# Fitting a two-helix minibinder to a ribosomal RNA methyltransferase

Our target is ribosomal RNA large subunit methyltransferase H from Thermotoga neapolitana: MRIRIVVGGKLDNFIKMGVDHYKKFLRRFCKTEIIELKRTHGGSVEEIVKRETEELKKRVLPGSLMVVMDRRGENLSSEEFAGFLKEVEMKGKDITFLIGGPYGLSEEILSEAHRVFSLSRMTFTHGMSVLIVLEQVFRAFKIIRGENYHY

Our starting binder has 79 residues: GKEEEEEEEIIREMQEEFNEYMKKKFAEMMKQFKEIEKNGDGEDDEEEEEEYEEYFSRFFRELRKFIREVEEAEKKIRQ

This is the structural model for those sequences.
Amino acid sequence: MRIRIVVGGKLDNFIKMGVDHYKKFLRRFCKTEIIELKRTHGGSVEEIVKRETEELKKRVLPGSLMVVMDRRGENLSSEEFAGFLKEVEMKGKDITFLIGGPYGLSEEILSEAHRVFSLSRMTFTHGMSVLIVLEQVFRAFKIIRGENYHY
Amino acid sequence: GKEEEEEEEIIREMQEEFNEYMKKKFAEMMKQFKEIEKNGDGEDDEEEEEEYEEYFSRFFRELRKFIREVEEAEKKIRQ
Repeated sequence: MRIRIVVGGKLDNFIKMGVDHYKKFLRRFCKTEIIELKRTHGGSVEEIVKRETEELKKRVLPGSLMVVMDRRGENLSSEEFAGFLKEVEMKGKDITFLIGGPYGLSEEILSEAHRVFSLSRMTFTHGMSVLIVLEQVFRAFKIIRGENYHY
Repeated sequence: GKEEEEEEEIIREMQEEFNEYMKKKFAEMMKQFKEIEKNGDGEDDEEEEEEYEEYFSRFFRELRKFIREVEEAEKKIRQ
């Protein structure tokens, strides 16, 4: 299984350190890839959001499930998320997670996504969102494999 | 209304403070990892990965605890 995360902004160095550690933790479960997009400049906020959303969509792995991370989506328990990942793995499919930049995502992407998940009702920075998604994926594989995940 | 705008501003500021606090805590943890790497030589690399995993687990458990606290505070403000 390949898991791609496309994020609409650059990641701070301390976030990248965390990302590198999670990629190591995940190596025996899946292949992970993080794509950081450059910000779009010029135009109204609405025009920027639309262009940034289109750039995220261009990076979706062909044939993968497109999962949008947005607070308007479903809030799953760790067990429910593990069930989702298990289903995708059983179908031999890959996943692309889309995380918006500072301006968020255009509303139209929510209807185009295969699934829309929420990390919380709160808004997180895009860097923290990447880390939370990686942690949730790691926890899910521990559940799927019946391994201990302490804390 | 004006009250609703004030409530949303308080919530936004609370979320901004939370995000800054959690970023600082994560950066502190990464700084601690750098100190571990300085003091450990290459002979202990396998054991280091297990220790890193435990630090991340603790961090995310605390993160979820703070998320719940902020969400409870938001409910009180809006009600």

Let's look at the site. One target helix presents Phe14, Met17, His21 and Phe25. Nearby lie a loop from Ser120 to Thr125, a helical stretch from Met128 to Lys142, and a tail ending in Tyr151. The binder lays two helices across this surface.

Every structure and effect I describe is computed, from a model's rating of its predicted interface, and none is measured. Each round makes two mutations in the best binder so far, which I call the template.

## The target's Phe14 helix and its surroundings

Round 1 puts valine in place of Phe56 and leucine in place of Arg58. Phe56 rests against the target's Gly18, His21, Tyr22 and Phe25, and Arg58 against its Tyr151. The result is a large predicted loss. The binder can no longer be placed reliably, perhaps because valine is too small for the space beside the glycine.

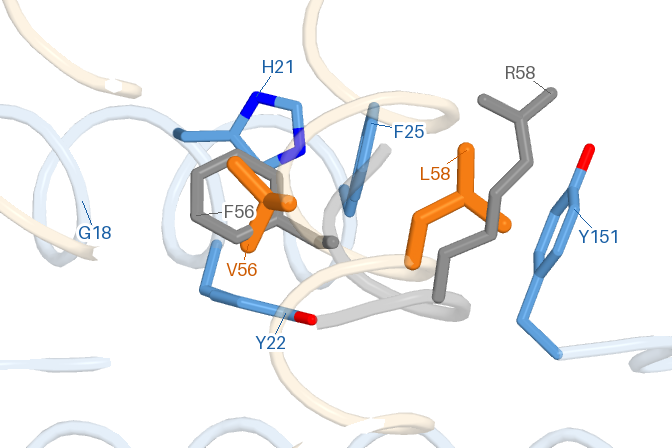
Valine in place of Phe56 and leucine in place of Arg58, with old side chains gray, new ones orange, and target Gly18, His21, Tyr22, Phe25 and Tyr151 blue. Dashes in these pictures mark polar contacts in a single prediction; the text follows the consensus of the predictions, so the two can differ.

In round 2 we have tyrosine in place of Asn19, which hydrogen-bonds to the backbone of target Thr123, and isoleucine in place of Met30, which touches target Phe14 and Met17. The predicted loss is large. Tyrosine meets target Thr125 and Met128, but both its own backbone bond and binder Gln15's are gone, and isoleucine keeps only Met17. The new packing probably cannot repay those losses.

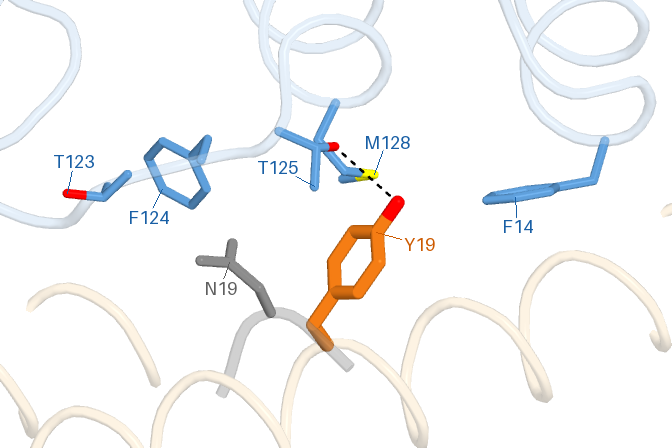
Tyrosine in place of Asn19, with target Thr123, Thr125 and Met128.

Round 3 tries leucine in place of Phe26 and lysine in place of Glu49. The ring sits among target Phe14, Ile15, Gly18 and Leu131, while the glutamate grazes target Lys24 and Phe25. We get a large predicted loss, with no dependable arrangement. Leucine may underfill the pocket, or lysine may be repelled by Lys24.

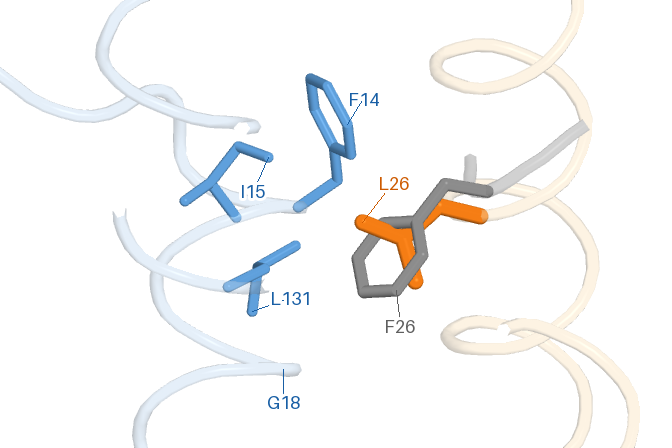
Leucine in place of Phe26, with target Phe14, Ile15, Gly18 and Leu131.

## The target's Met122 loop and tail region

Round 4 combines leucine in place of Arg58, the neighbor of target Tyr151, with methionine in place of Ile67, which touches target Met122 and Phe124. The prediction is essentially unchanged, and the template stays. Methionine keeps both partners, whereas leucine has no lasting contact. Arg58 therefore looks dispensable, which points toward position 56 as the trouble in round 1.

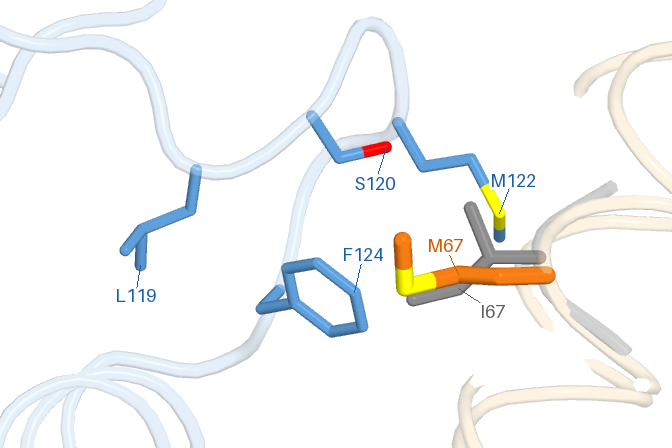
Methionine in place of Ile67, with target Met122 and Phe124.

For round 5, take histidine in place of Asn19, bonded to target Thr123, and aspartate in place of Glu53, which lies along target Phe25 and Phe138 and forms a salt bridge with its Lys142. A large predicted loss follows, and the binder's position becomes uncertain. Aspartate keeps the charge but may lack the reach, and histidine may miss the backbone bond.

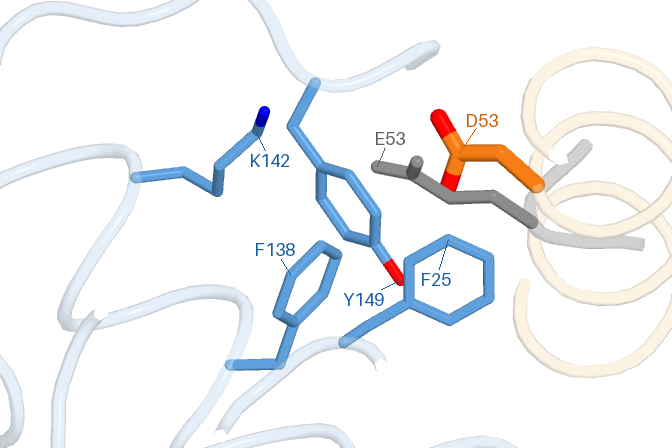
Aspartate in place of Glu53, with target Phe25, Phe138 and Lys142.

Round 6 puts valine in place of Ile67, beside target Met122 and Phe124, and isoleucine in place of Glu71, which hydrogen-bonds to target Ser120. This brings a large predicted loss. There is no trustworthy complex to inspect, but valine offers less hydrophobic surface and isoleucine's side chain cannot hydrogen-bond, so either could contribute.

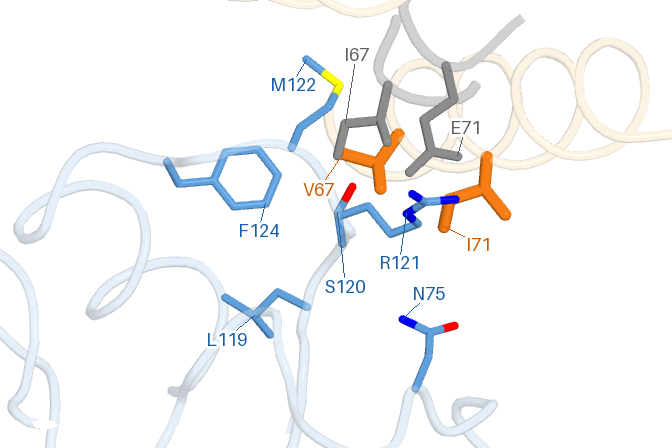
Valine in place of Ile67 and isoleucine in place of Glu71, with target Ser120, Met122 and Phe124.

Round 7 pairs lysine in place of Glu49, lightly touching target Lys24 and Phe25, with phenylalanine in place of Glu71, the partner of target Ser120. The predicted loss is large, and the model cannot settle on a placement. Both glutamates sit near positive target residues, Lys24 and Arg121, so their charge may be useful.

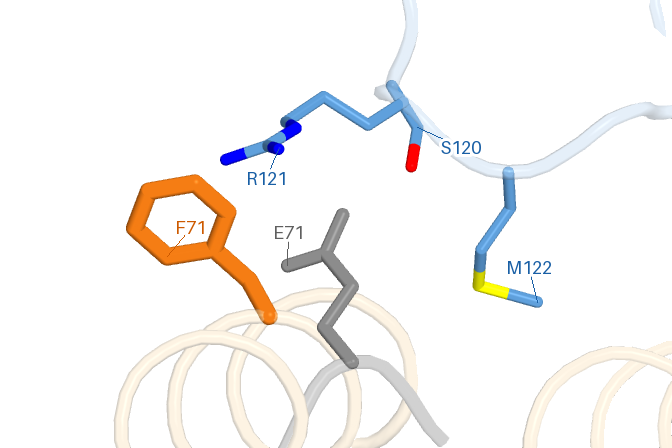
Phenylalanine in place of Glu71, with target Ser120, Arg121 and Met122.

Round 8 has phenylalanine in place of Arg58, against target Tyr151, and aspartate in place of Glu71, bonded to target Ser120. It gives a predicted loss. Phenylalanine still meets Tyr151, but aspartate only brushes the loop, and binder Ile67 loses target Met122. The shorter acid seems unable to reach the serine.

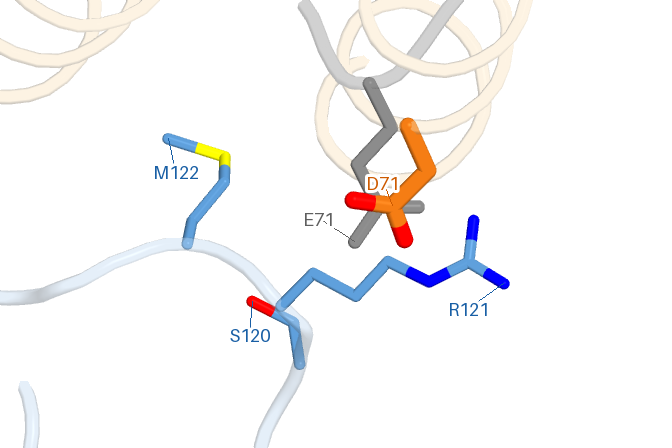
Aspartate in place of Glu71, with target Ser120, Arg121 and Met122.

## The hydrophobic center

Round 9 puts histidine in place of Phe26, in the pocket by target Phe14, and lysine in place of Phe60, which contacts target Tyr22, Leu131, Ile132 and Glu135. We see a large predicted loss and no reliable fit. Burying polar or charged groups in such greasy surroundings is probably costly.

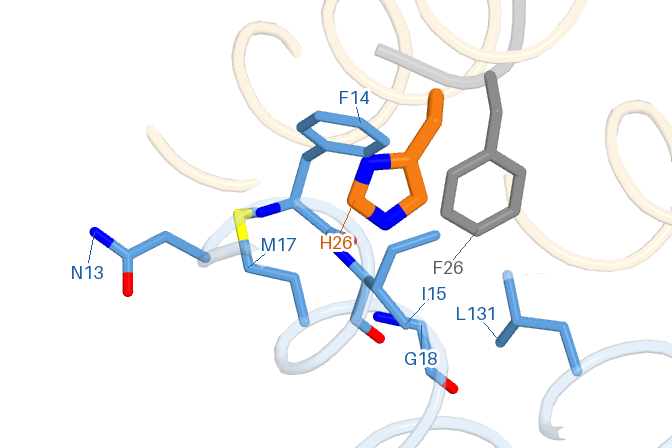
Histidine in place of Phe26, overlaid on the template's pose, with target Phe14, Ile15, Gly18 and Leu131.

Round 10 brings methionine in place of Lys23, which leans on target Phe14, and tyrosine in place of Phe26, among target Phe14, Ile15, Gly18 and Leu131. This is a predicted gain, and both mutations enter the template. Tyrosine hydrogen-bonds to the target backbone at Phe14 and Gly18, keeps most of the ring's packing and adds target Met128. Methionine makes only glancing contact. I suspect the satisfied hydroxyl, though the pair is never separated.

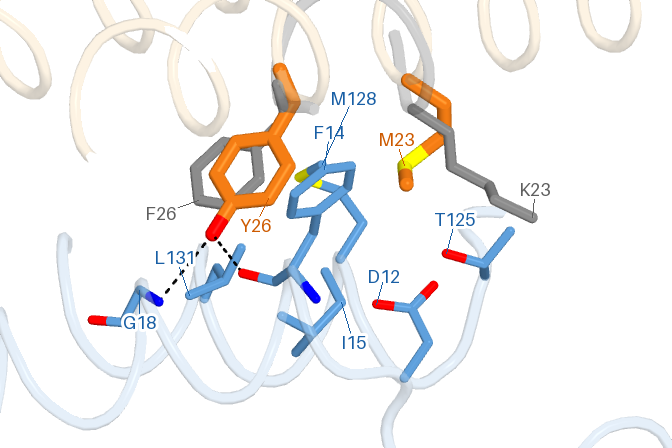
Tyrosine in place of Phe26 and methionine in place of Lys23, with target Phe14, Ile15, Gly18, Met128 and Leu131.

Round 11 tries tryptophan in place of Tyr52 and tyrosine in place of Phe56. Both old rings touch target His21 and Phe25, and Phe56 also meets target Gly18 and Tyr22. The outcome is a large predicted loss. The new rings keep those partners, and Tyr56 even bonds to His21, but binder Asn19 and Tyr26 lose their bonds to the target backbone. Extra bulk here may disturb the fit farther away.

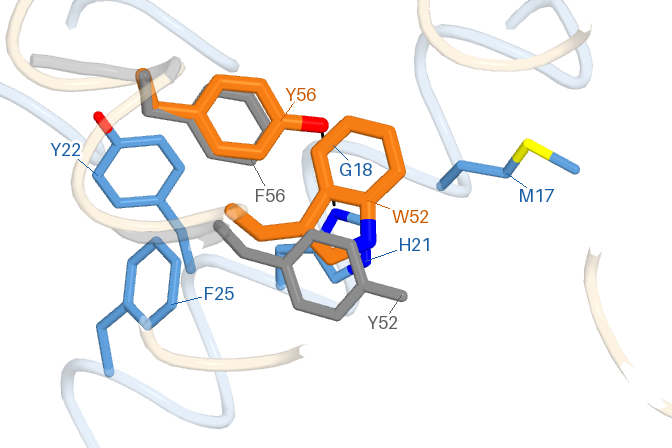
Tyrosine in place of Phe56 and tryptophan in place of Tyr52, with target Gly18, His21, Tyr22 and Phe25.

In round 12 it is phenylalanine in place of Met30, over target Phe14 and Met17, and leucine in place of Phe33, against target His21. The pair produces a large predicted loss. Phe30 touches only Phe14, and Leu33 switches to Met17. Binder Tyr26 now bonds to target Asp12, while it and Asn19 give up their backbone bonds, suggesting a less favorable seating of the helix.

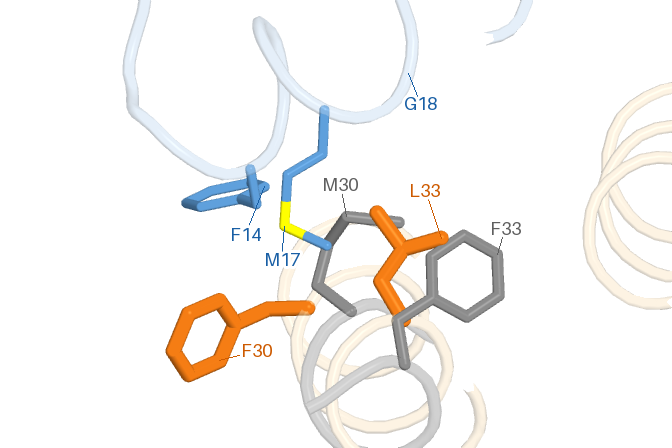
Phenylalanine in place of Met30 and leucine in place of Phe33, with target Phe14, Met17 and Gly18 and the old binder overlaid on the new pose.

Round 13 uses lysine in place of Gln15, next to target Met122, and isoleucine in place of Phe60, amid target Tyr22, Leu131, Ile132 and Glu135. The predicted loss is large, leaving the binding geometry in doubt. Position 60 may need a broad ring as well as hydrophobicity, although the new lysine could also be responsible.

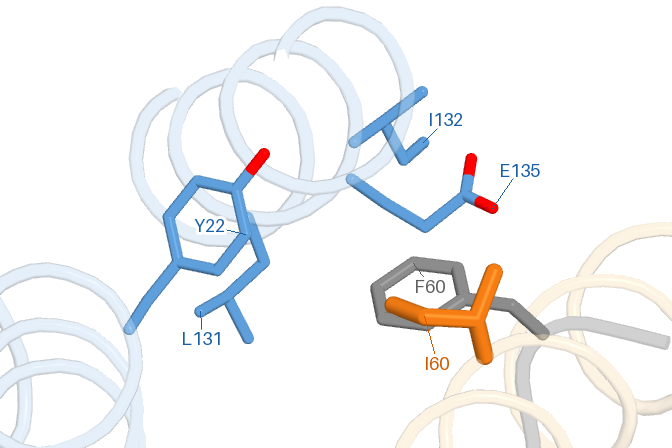
Isoleucine in place of Phe60, with target Tyr22, Leu131, Ile132 and Glu135.

## The flanks of the site

Round 14 puts alanine in place of Met30, which covers target Phe14 and Met17, and threonine in place of Tyr52, which covers target His21 and Phe25. A large predicted loss results. Alanine retains just Phe14 and threonine just His21, the binder shifts, and its Asn19 and Tyr26 lose their backbone bonds. The bigger side chains probably help hold it in register.

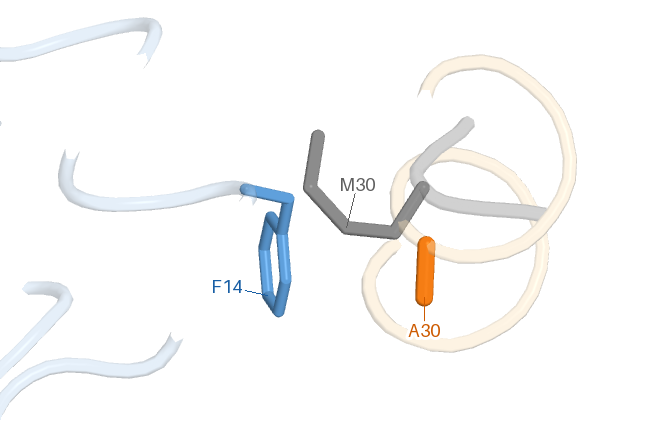
Alanine in place of Met30, with target Phe14 and the old binder overlaid on the new pose.

Round 15 offers glutamine in place of Tyr52, on target His21 and Phe25, and methionine in place of Arg61, on target Tyr151. Here we get a predicted loss. Methionine preserves its contact, and glutamine hydrogen-bonds to His21 but leaves Phe25. That bond may be a poor trade for aromatic packing.

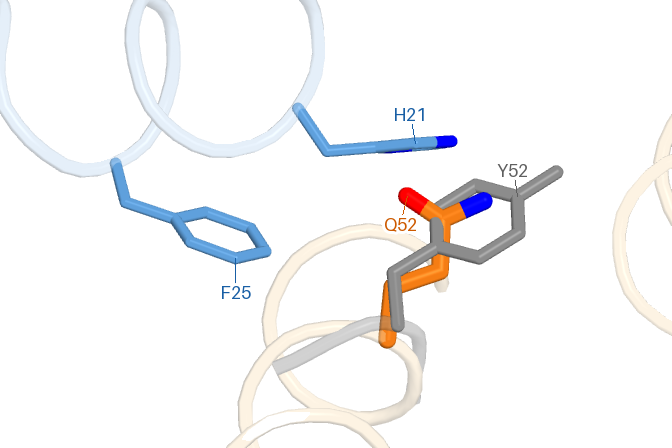
Glutamine in place of Tyr52, with target His21 and Phe25.

Round 16 has asparagine in place of Phe33, beside target His21, and lysine in place of Glu53, which touches target Phe25 and Phe138 and pairs with its Lys142. The model returns a large predicted loss and no convincing complex. Repulsion between the lysines is a plausible cause, as is the missing ring.

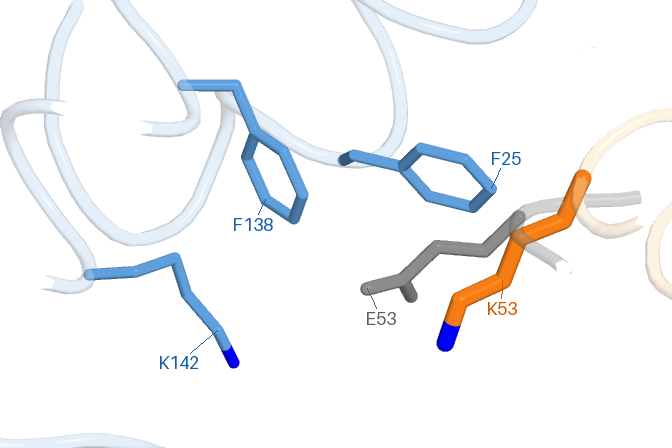
Lysine in place of Glu53, with target Phe25, Phe138 and Lys142.

Round 17 puts asparagine in place of Gln15, against target Met122, and tyrosine in place of Arg64, which forms a salt bridge with target Glu135 while lying near target Arg139. A predicted gain follows, and the template takes both. Asparagine keeps Met122 and bonds to the backbone and side chain of target Thr123. Tyrosine lies against Glu135 and bonds to it and target Gln136, and binder Glu74 pairs with target Arg121. The new bonds and relief of charge repulsion may both help.

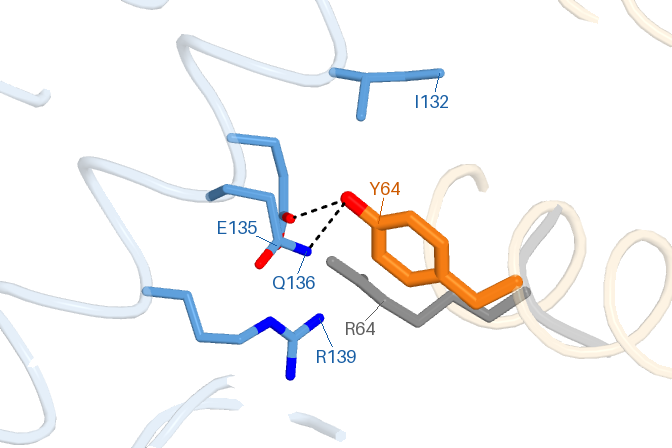
Tyrosine in place of Arg64, with target Ile132, Glu135, Gln136 and Arg139.

Round 18 tries isoleucine in place of Tyr52, on target His21 and Phe25, and leucine in place of Arg78, near the like charge of target Arg121. It comes out as a predicted loss. Isoleucine touches only His21, and leucine finds no steady partner. Losing Phe25 probably outweighs any relief from repulsion.

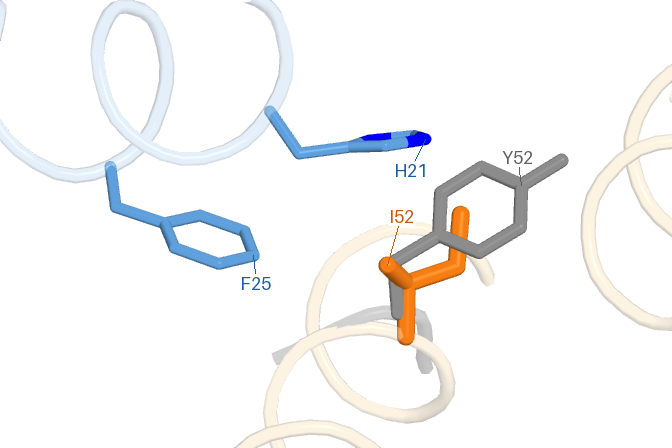
Isoleucine in place of Tyr52, with target His21 and Phe25.

## The whole interface

The best design is the template from round 17: GKEEEEEEEIIREMNEEFNEYMMKKYAEMMKQFKEIEKNGDGEDDEEEEEEYEEYFSRFFRELYKFIREVEEAEKKIRQ

It carries asparagine in place of Gln15, methionine in place of Lys23, and tyrosines in place of Phe26 and Arg64. Together they give a large predicted gain over the start, with a confidently modelled interface.

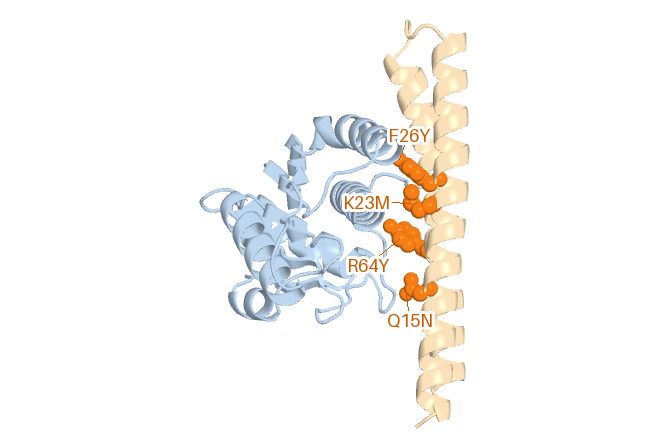
The final complex, with the target pale blue, the binder pale orange, and side chains that differ from the start as orange spheres.

So what does this target want? Because the mutations come in pairs, the answer for any one position is an inference. The predictions favor an aromatic center on the binder: phenylalanine at 33, 56 and 60, a tyrosine at 26 that reaches the target backbone, and a tyrosine at 52 spanning target His21 and Phe25. Methionine suits position 30, and either isoleucine or methionine appears acceptable at 67.

Around that center they favor polar groups with the proper reach: asparagines at 15 and 19 for target Thr123, tyrosine at 64 for target Glu135 and Gln136, and glutamates at 53 and 71 for target Lys142 and Ser120. They argue against shrinking the central rings, adding bulk at 52 and 56 together, burying a charge, shortening those glutamates, or buying a local contact at the price of hydrogen bonds to the target's backbone.